# Maturing an antibody Fv against an archaeal OB domain, mutation by mutation

The starting design is an antibody Fv, a VH paired with a VL, modelled against an OB domain-containing protein from Archaea. Residues are numbered sequentially along each chain as shown.

Target sequence: MIQIKISELSVGSSDVSIEGTVAEKGEVREVNTRFGSKKVCDFTIEDDSGKIKFSLWEEAIETAKEGDKVSVAGAYVTEWNGTLQLNIPRNGTFEVKK

Starting design: VH: QVQLQESGPGLVKPSETLSLTCTVSGGSVDSYREDWGWIRQPPGKGLEWIGSIYNAEETLYNPSLKSRVTISVDTSKNQFSLKMNSMTAADTAVYYCARMVWFFNRETYKILGAAIDYWGQGTLVTVSS VL: QSALTQPPSVSGAPGQRVAISCTGSSANIEDPDGVHWYQQLPRTAPKLLIYGANKRHSGVPDRFSGSQSGTSASLVITGLQPEDEADYFCQSWDDSLKADVFGTGTKVTVL

VH does most of the work. Its CDR-H1 lies over target Trp57, Tyr76 and the loop holding Pro89, Arg90 and Asn91. CDR-H2 reaches target Phe35, Lys38 and Arg90. The long CDR-H3 runs across the strands, where VH Arg106 pairs with target Asp42 and VH Trp102, Phe104 and Ile111 cover nonpolar surface around Val31 and Trp57. VL contributes at the edge, with Asp100 forming a salt bridge to target Arg34.

Charge is a theme from the outset: the target presents Arg34, Lys38 and Arg90, and the binder answers with acidic side chains. The structures and the binding outcomes below are all computed, not measured, and any of them may be mistaken. Each variant is built on the working design, the best one so far, and replaces it only if predicted to bind better.

## VH p.Leu112Val

From what the model says, p.Leu112Val in CDR-H3 likely has no real effect on binding, and the working design stays as it is. Leu112 rests against target Trp80, while the shorter Val112 makes no lasting contact. Other binder residues, including VH Phe103 and VL Tyr51, also touch Trp80, which may be why the loss costs so little.

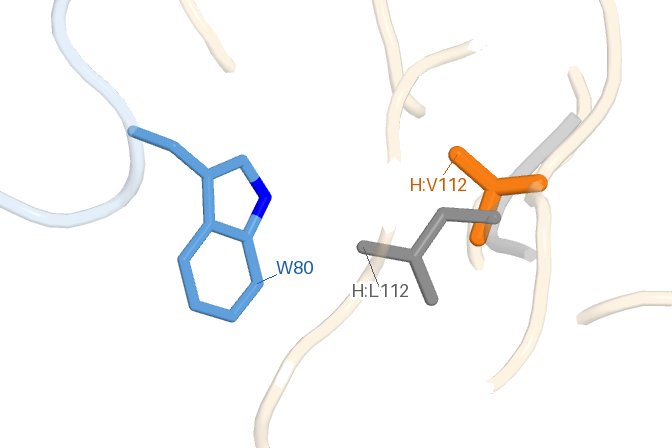
Close-up of VH p.Leu112Val beside target Trp80, with the old side chain in gray, the new one in orange and the target residue in blue. Each close-up shows one of several predicted models, with close polar atoms joined by dashes; the text follows the consensus of the predictions, so the two can differ.

## VH p.Asp30Phe, p.Leu60Asp and p.Arg99Asn

Scoring p.Asp30Phe, p.Leu60Asp and p.Arg99Asn together suggests poorer predicted binding to the target, so none is kept. In the working design, Asp30 (CDR-H1) lies against target Arg90 and shares a backbone-to-backbone hydrogen bond with it. Leu60 (CDR-H2) covers target Arg34 and Phe35, and Arg99 (CDR-H3) only grazes Tyr76. The variant's placement is too uncertain to read new contacts from. Removing a negative charge near Arg90 is one plausible cost, but the three mutations cannot be separated.

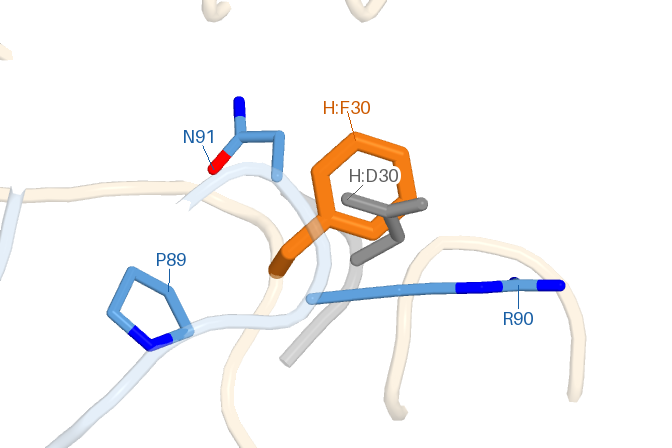
Close-up of VH p.Asp30Phe with target Pro89, Arg90 and Asn91.

## VH p.Gly26Asp and p.Ser28Leu

The predicted effect of p.Gly26Asp and p.Ser28Leu, both in CDR-H1, is neutral, and the working design is unchanged. Ser28 touches target Pro89 and hydrogen-bonds to Asn91; Leu28 gives up both and merely brushes Tyr76. Gly26 has a faint contact with target Ser14, which Asp26 does not hold. VH Phe104 also loses its contact with Val31. The contacts alone would suggest a loss, so they do not explain the level result.

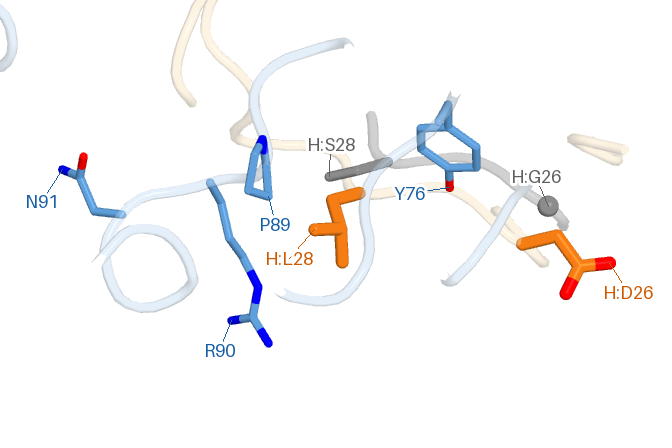
Close-up of VH p.Ser28Leu and p.Gly26Asp with target Tyr76, Pro89, Arg90 and Asn91.

## VH p.Asn55Leu

Once p.Asn55Leu is made in CDR-H2, the binder is expected to grip the target more tightly than the working design does, and the mutation is carried forward. Asn55 hydrogen-bonds to target Arg90. Leu55 keeps a hydrogen bond to Arg90 through its own backbone and lays its side chain against the arginine. Around it, VH Asp30 gains a salt bridge with Arg90 and VH Tyr32 reaches Pro89, while VH Ala114 leaves Arg34. Leucine probably suits the nonpolar part of the arginine side chain, leaving its charge to acidic neighbours. As the only mutation here, it accounts for the predicted gain.

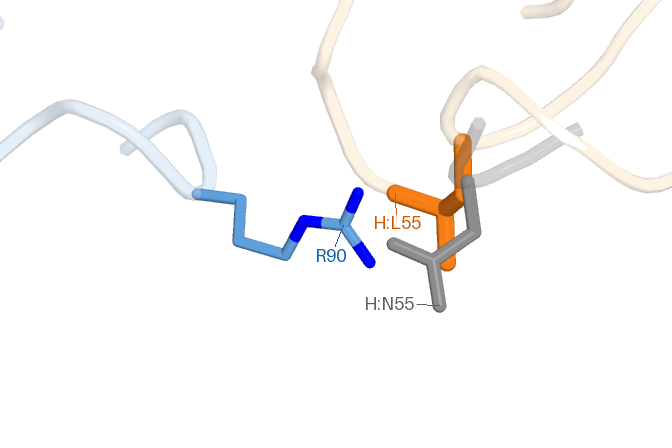
Close-up of VH p.Asn55Leu with target Arg90.

## VH p.Arg33Glu and VL p.Asp33Phe

Modelled in complex with the target, the variant with VH p.Arg33Glu and VL p.Asp33Phe is seemingly a stronger binder, and both mutations join the working design. In CDR-H1, Arg33 lies on target Trp57 and hydrogen-bonds to Ser55; Glu33 keeps only the Trp57 contact. In CDR-L1, Asp33 touches nothing, whereas Phe33 covers target Asn32, Thr33 and Arg34. VH Arg106 picks up a hydrogen bond to Ser55, though VH Trp102 loses Trp57. The new aromatic surface on VL may help, but the pair arrives together and the credit stays shared.

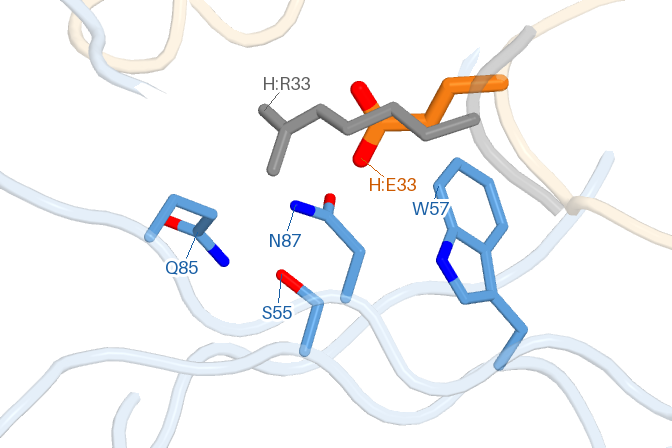
Close-up of VH p.Arg33Glu with target Ser55, Trp57, Gln85 and Asn87.

## VH p.Glu33Arg, VH p.Ile111Pro and VL p.Asp100Ser

On the matter of VH p.Glu33Arg, VH p.Ile111Pro and VL p.Asp100Ser, predicted binding suffers badly, and all three are dropped. Glu33 lies on target Trp57, Ile111 (CDR-H3) fills in against Val31 and Thr33, and VL Asp100 (CDR-L3) holds a salt bridge with Arg34. The model finds no reliable placement for the variant, so its new contacts are unknown. Serine cannot replace Asp100's charge, a likely part of the loss, though nothing here isolates it.

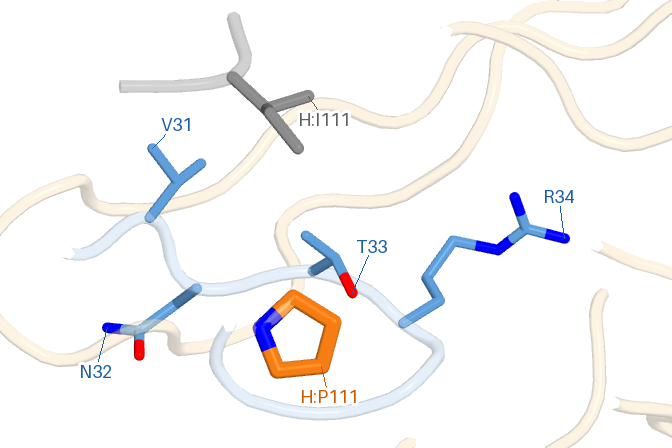
Close-up of VH p.Ile111Pro, with the variant laid onto the earlier design's pose, near target Val31, Asn32, Thr33 and Arg34.

## VH p.Leu55Asp and p.Phe104Ile

From what the model says, p.Leu55Asp and p.Phe104Ile together likely diminish binding, so Leu55 and Phe104 remain. Asp55 forms a salt bridge with target Arg90, but VH Asp30 and Glu57 both lose theirs with the same arginine. In CDR-H3, Phe104 touches Val31; Ile104 moves to Trp57 and makes a backbone hydrogen bond to Trp80. The acidic residues may be competing for Arg90, so that a charge is traded rather than added. How much Ile104 contributes is unclear.

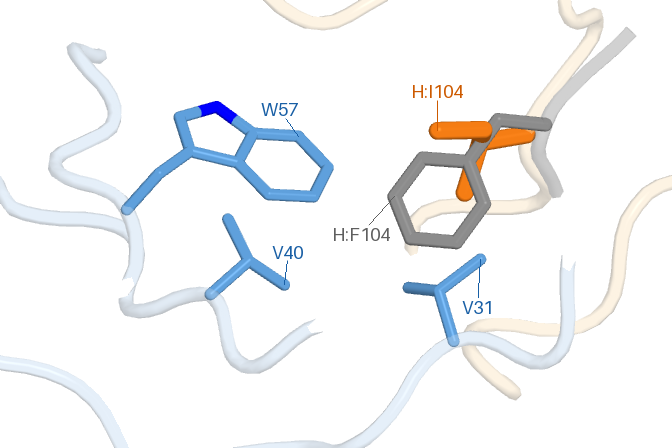
Close-up of VH p.Phe104Ile with target Val31, Val40 and Trp57.

## VH p.Ala114Phe

Scoring p.Ala114Phe in CDR-H3 suggests essentially unchanged predicted binding to the target, and Ala114 stays. Ala114 touches target Arg34; Phe114 covers both Thr33 and Arg34, and VH Ser52 gains a hydrogen bond to Arg34. These extra contacts bring no predicted benefit, and the model does not show why.

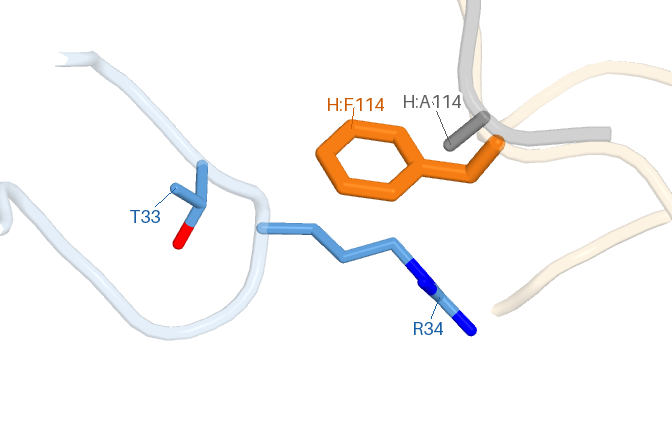
Close-up of VH p.Ala114Phe with target Thr33 and Arg34.

## VH p.Ser31Ala, VH p.Asp35His and VL p.Trp93Tyr

The predicted effect of VH p.Ser31Ala, VH p.Asp35His and VL p.Trp93Tyr on binding is negative, and the working design is kept. In CDR-H1, Ser31 gives up a hydrogen bond to target Tyr76 when it becomes alanine, and Asp35 gives up a salt bridge with Arg34, although His35 still touches Arg34 and Phe35. In CDR-L3, Tyr93 covers Arg34 much as Trp93 does. Losing a negative charge opposite Arg34 is a reasonable suspect, but the variant tests three changes at once.

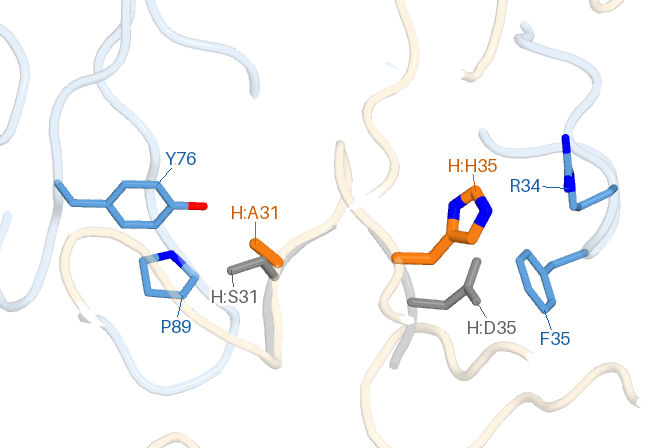
Close-up of VH p.Asp35His and p.Ser31Ala with target Arg34, Phe35, Tyr76 and Pro89.

## VH p.Met100Trp, p.Phe104Ile and p.Asn105Asp

Once p.Met100Trp, p.Phe104Ile and p.Asn105Asp are made in CDR-H3, the binder is expected to grip the target more tightly than the working design does, and all three are carried forward. Met100 hardly meets target Arg34, while Trp100 lies against it. Phe104 touches Val31; Ile104 touches Val31 and Trp57. Asp105 stays on Trp80, as Asn105 does. VH Thr108 gains a backbone hydrogen bond to Arg29, and VH Arg106 loses one to Ser55. Ile104 plausibly suits its nonpolar surroundings, but the trio's gain cannot be divided.

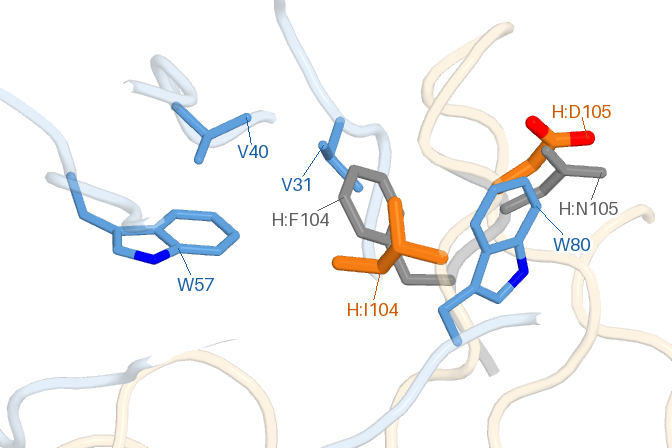
Close-up of VH p.Phe104Ile and p.Asn105Asp with target Val31, Val40, Trp57 and Trp80.

## VH p.Asp30Gln, p.Asp35Tyr and p.Tyr54Phe

Modelled in complex with the target, the variant with p.Asp30Gln, p.Asp35Tyr and p.Tyr54Phe is seemingly a much weaker binder, and it is set aside. Gln30 keeps the backbone hydrogen bond to target Arg90 but not the salt bridge. Tyr35 hydrogen-bonds to Arg34 where Asp35 has a salt bridge. Phe54, in CDR-H2, still covers Phe35 and Lys38. VH Trp100 also leaves Arg34. Taking two negative charges away from two arginines probably hurts, though the shares are unknown.

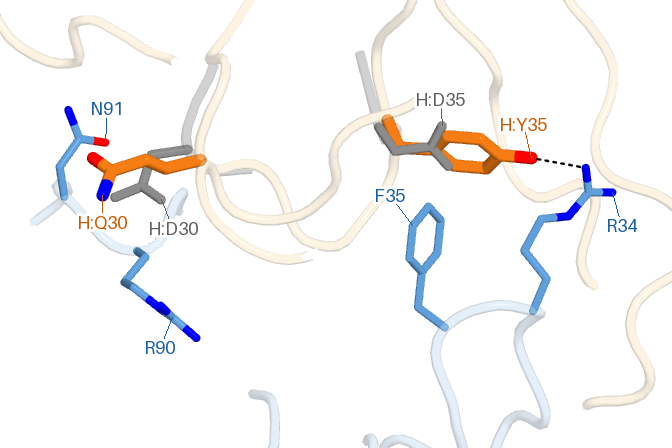
Close-up of VH p.Asp30Gln and p.Asp35Tyr with target Arg34, Phe35, Arg90 and Asn91.

## VH p.Ser52Tyr

On the matter of p.Ser52Tyr in CDR-H2, predicted binding suffers, and Ser52 stays. Ser52 sits close to target Arg34 and Phe35 with little contact. Tyr52 hydrogen-bonds to Arg34 and covers Phe35, yet VL Asp100 loses its salt bridge with Arg34, VH Trp100 leaves that arginine, and VH Tyr54 leaves Lys38. The bulkier side chain may be displacing better partners.

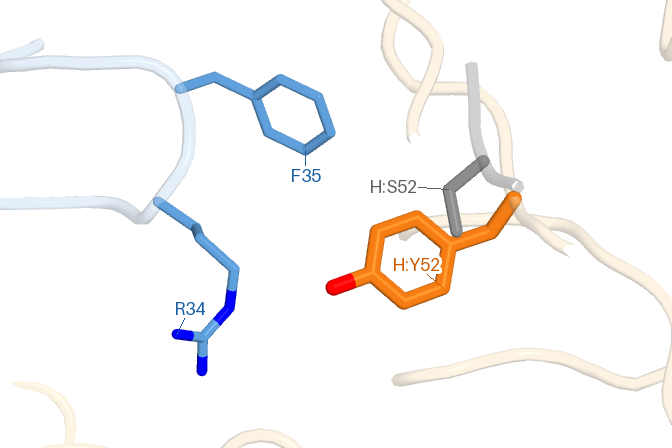
Close-up of VH p.Ser52Tyr with target Arg34 and Phe35.

## VL p.Asp31Ser

From what the model says, VL p.Asp31Ser in CDR-L1 likely has no real effect on binding, and the working design is unchanged. Neither Asp31 nor Ser31 makes a lasting contact with the target, which fits the flat result.

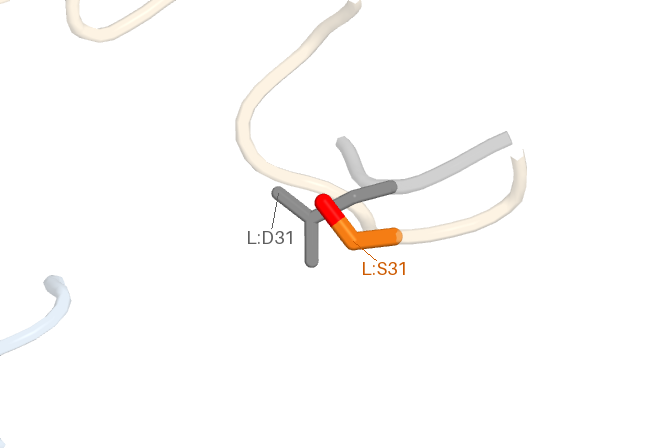
Close-up of VL p.Asp31Ser, where no target residue is close enough to be drawn.

## VH p.Glu107Ala, VH p.Tyr109Glu and VL p.Trp93Asp

Scoring VH p.Glu107Ala, VH p.Tyr109Glu and VL p.Trp93Asp together suggests far poorer predicted binding to the target, and none is kept. In CDR-H3, Tyr109 spans target Arg29, Val31, Val40 and Asp42, with a hydrogen bond to Asp42; Glu109 keeps only Arg29. Glu107 is marginal before and after its change to alanine. VL Asp93 barely meets Arg34, which Trp93 covers. A negative charge near Asp42 is probably unwelcome, but the variant does not isolate it.

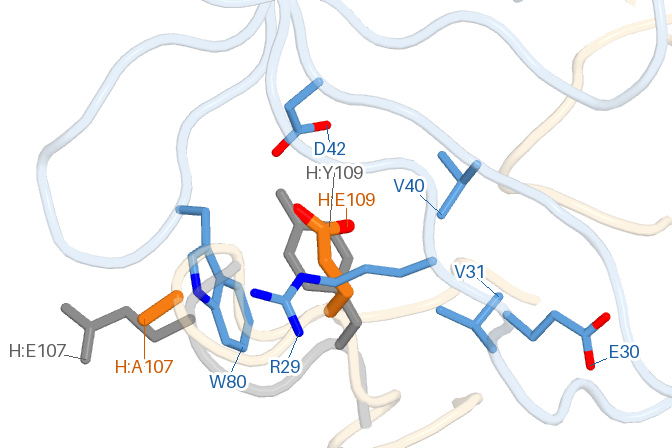
Close-up of VH p.Tyr109Glu and p.Glu107Ala with target Arg29, Glu30, Val31, Val40, Asp42 and Trp80.

## VH p.Gly26Leu, p.Glu33Tyr and p.Leu60Ile

The predicted effect of p.Gly26Leu, p.Glu33Tyr and p.Leu60Ile on binding is negative, and the working design stands. Glu33 lies on target Trp57 and hydrogen-bonds to Gln85; Tyr33 keeps Trp57 but bonds to Ser55 instead. Ile60 covers Arg34 and Phe35 as Leu60 does, and residue 26 touches nothing either way. VH Ser28 leaves Pro89, Ile104 leaves Val31 and Thr108 loses Arg29. The larger Tyr33 may disturb its neighbours, but the cause remains uncertain.

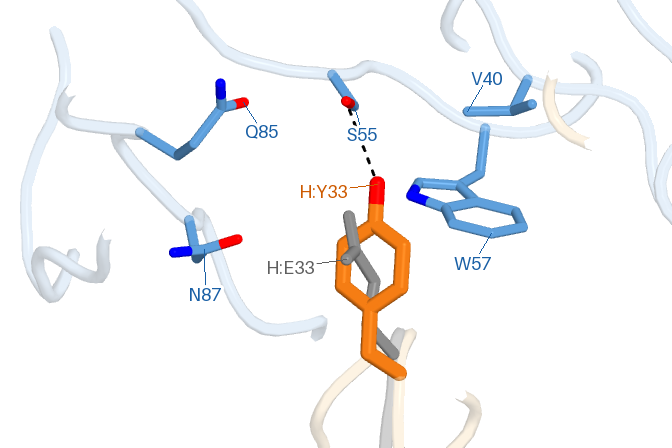
Close-up of VH p.Glu33Tyr with target Val40, Ser55, Trp57, Gln85 and Asn87.

## VH p.Glu33Thr and p.Arg106Thr

Once p.Glu33Thr and p.Arg106Thr are made, the binder is expected to grip the target more loosely than the working design does, so both are rejected. Thr33 still touches target Trp57 but loses Gln85. In CDR-H3, Arg106 has a salt bridge with Asp42, a hydrogen bond to Gln85 and contact with Trp80; Thr106 has no lasting contact at all. Threonine carries no charge to answer Asp42, a likely cost, though Thr33 may share the blame.

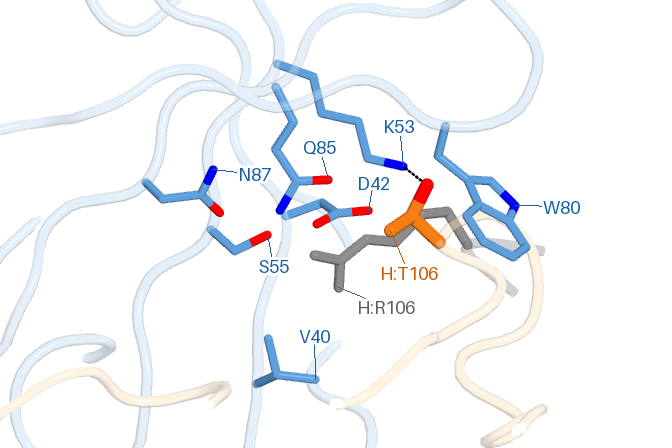
Close-up of VH p.Arg106Thr with target Val40, Asp42, Lys53, Ser55, Trp80, Gln85 and Asn87.

## VH p.Asp35Glu and p.Trp100Phe

Modelled in complex with the target, the variant with p.Asp35Glu and p.Trp100Phe is seemingly no different as a binder, and the working design is retained. Glu35 keeps both the salt bridge with target Arg34 and the contact with Phe35, as expected of a side chain with the same charge. Phe100 scarcely touches Arg34, unlike Trp100. VH Tyr54 also leaves Lys38, and Ile104 leaves Val31, without an evident penalty.

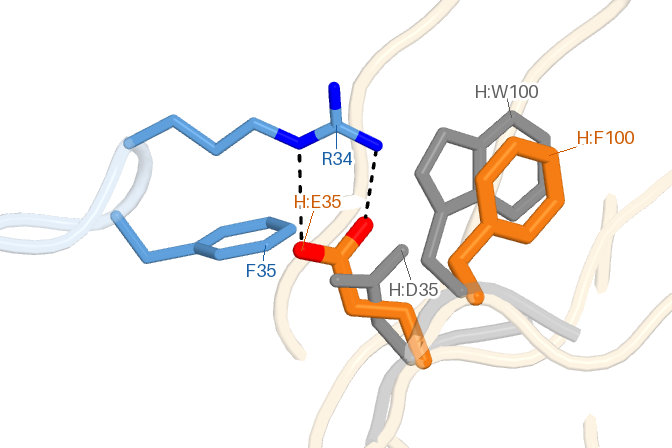
Close-up of VH p.Asp35Glu and p.Trp100Phe with target Arg34 and Phe35.

## VH p.Ser31Gly, p.Glu33Asp and p.Glu34Tyr

On the matter of p.Ser31Gly, p.Glu33Asp and p.Glu34Tyr, all in CDR-H1, predicted binding is essentially unaffected, and the working design does not change. Gly31 only skims target Tyr76 and Pro89. Asp33 stays on Trp57 but exchanges its hydrogen bond to Gln85 for one to Tyr76. Tyr34 lies against Tyr76, where Glu34 hydrogen-bonds to it. Contact between aromatic rings may make up for the lost polar one.

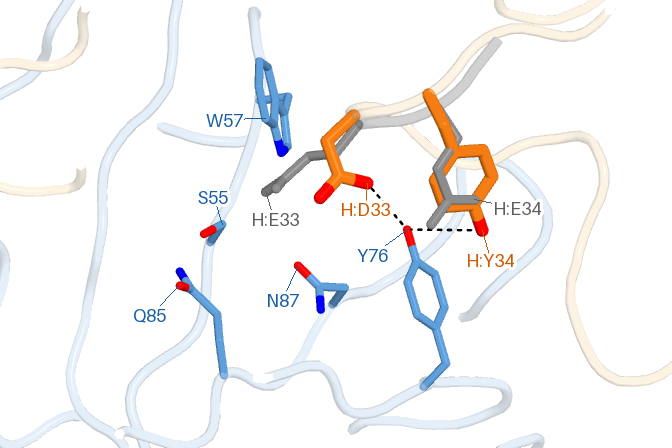
Close-up of VH p.Glu33Asp and p.Glu34Tyr with target Ser55, Trp57, Tyr76, Gln85 and Asn87.

## The overall best design

The best design is the one reached with p.Met100Trp, p.Phe104Ile and p.Asn105Asp. It also carries VH p.Asn55Leu, VH p.Arg33Glu and VL p.Asp33Phe, and it is predicted to bind far better than the starting design.

Final design: VH: QVQLQESGPGLVKPSETLSLTCTVSGGSVDSYEEDWGWIRQPPGKGLEWIGSIYLAEETLYNPSLKSRVTISVDTSKNQFSLKMNSMTAADTAVYYCARWVWFIDRETYKILGAAIDYWGQGTLVTVSS VL: QSALTQPPSVSGAPGQRVAISCTGSSANIEDPFGVHWYQQLPRTAPKLLIYGANKRHSGVPDRFSGSQSGTSASLVITGLQPEDEADYFCQSWDDSLKADVFGTGTKVTVL

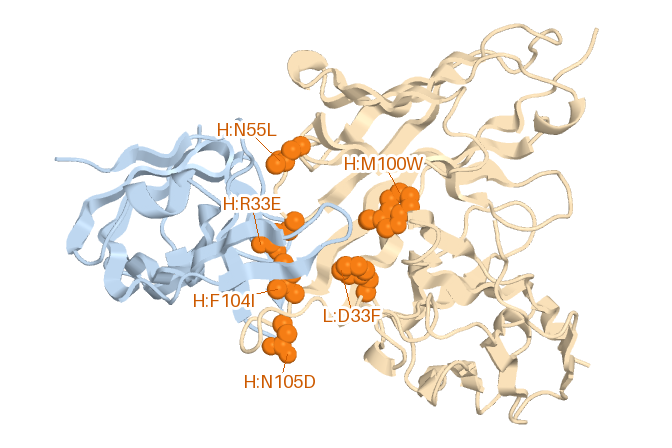
The whole final complex, with the target in pale blue, the binder in pale orange and the side chains that differ from the start as orange spheres.

## What this target wants from a binder

The predictions favor acidic side chains opposite the target's arginines. At Arg34, VH position 35 accepts Asp or Glu, while variants with His or Tyr there do worse, always alongside other mutations. VL Asp100 likely serves the same arginine. At Arg90, VH Asp30 supplies charge and Leu55 supplies nonpolar contact. The gain from Leu55 is the clearest lesson, since it is tested alone; Asp55 does worse, but in company.

Near Asp42 the need reverses. VH Arg106 offers positive charge and VH Tyr109 a broad, uncharged aromatic surface, and variants that replace them with Thr and Glu respectively lose ground. Over Trp57, VH position 33 seems to favor a short acidic residue: Glu belongs to a winning pair and Asp to a neutral variant, while Arg, Tyr and Thr all appear in losing ones. Around Val31 and Thr33, nonpolar side chains such as VH Ile104 and Ile111 look suitable, and VL Phe33 adds aromatic cover beside them.

What to avoid is bulk at VH position 52, where Tyr alone is predicted to weaken binding, and mutations that strip charge from the salt bridges. VH position 112 and VL position 31 tolerate the changes tried and offer little leverage. More contact is not always better, as VH p.Ala114Phe shows: a new contact seems to be worth most when existing partners keep theirs.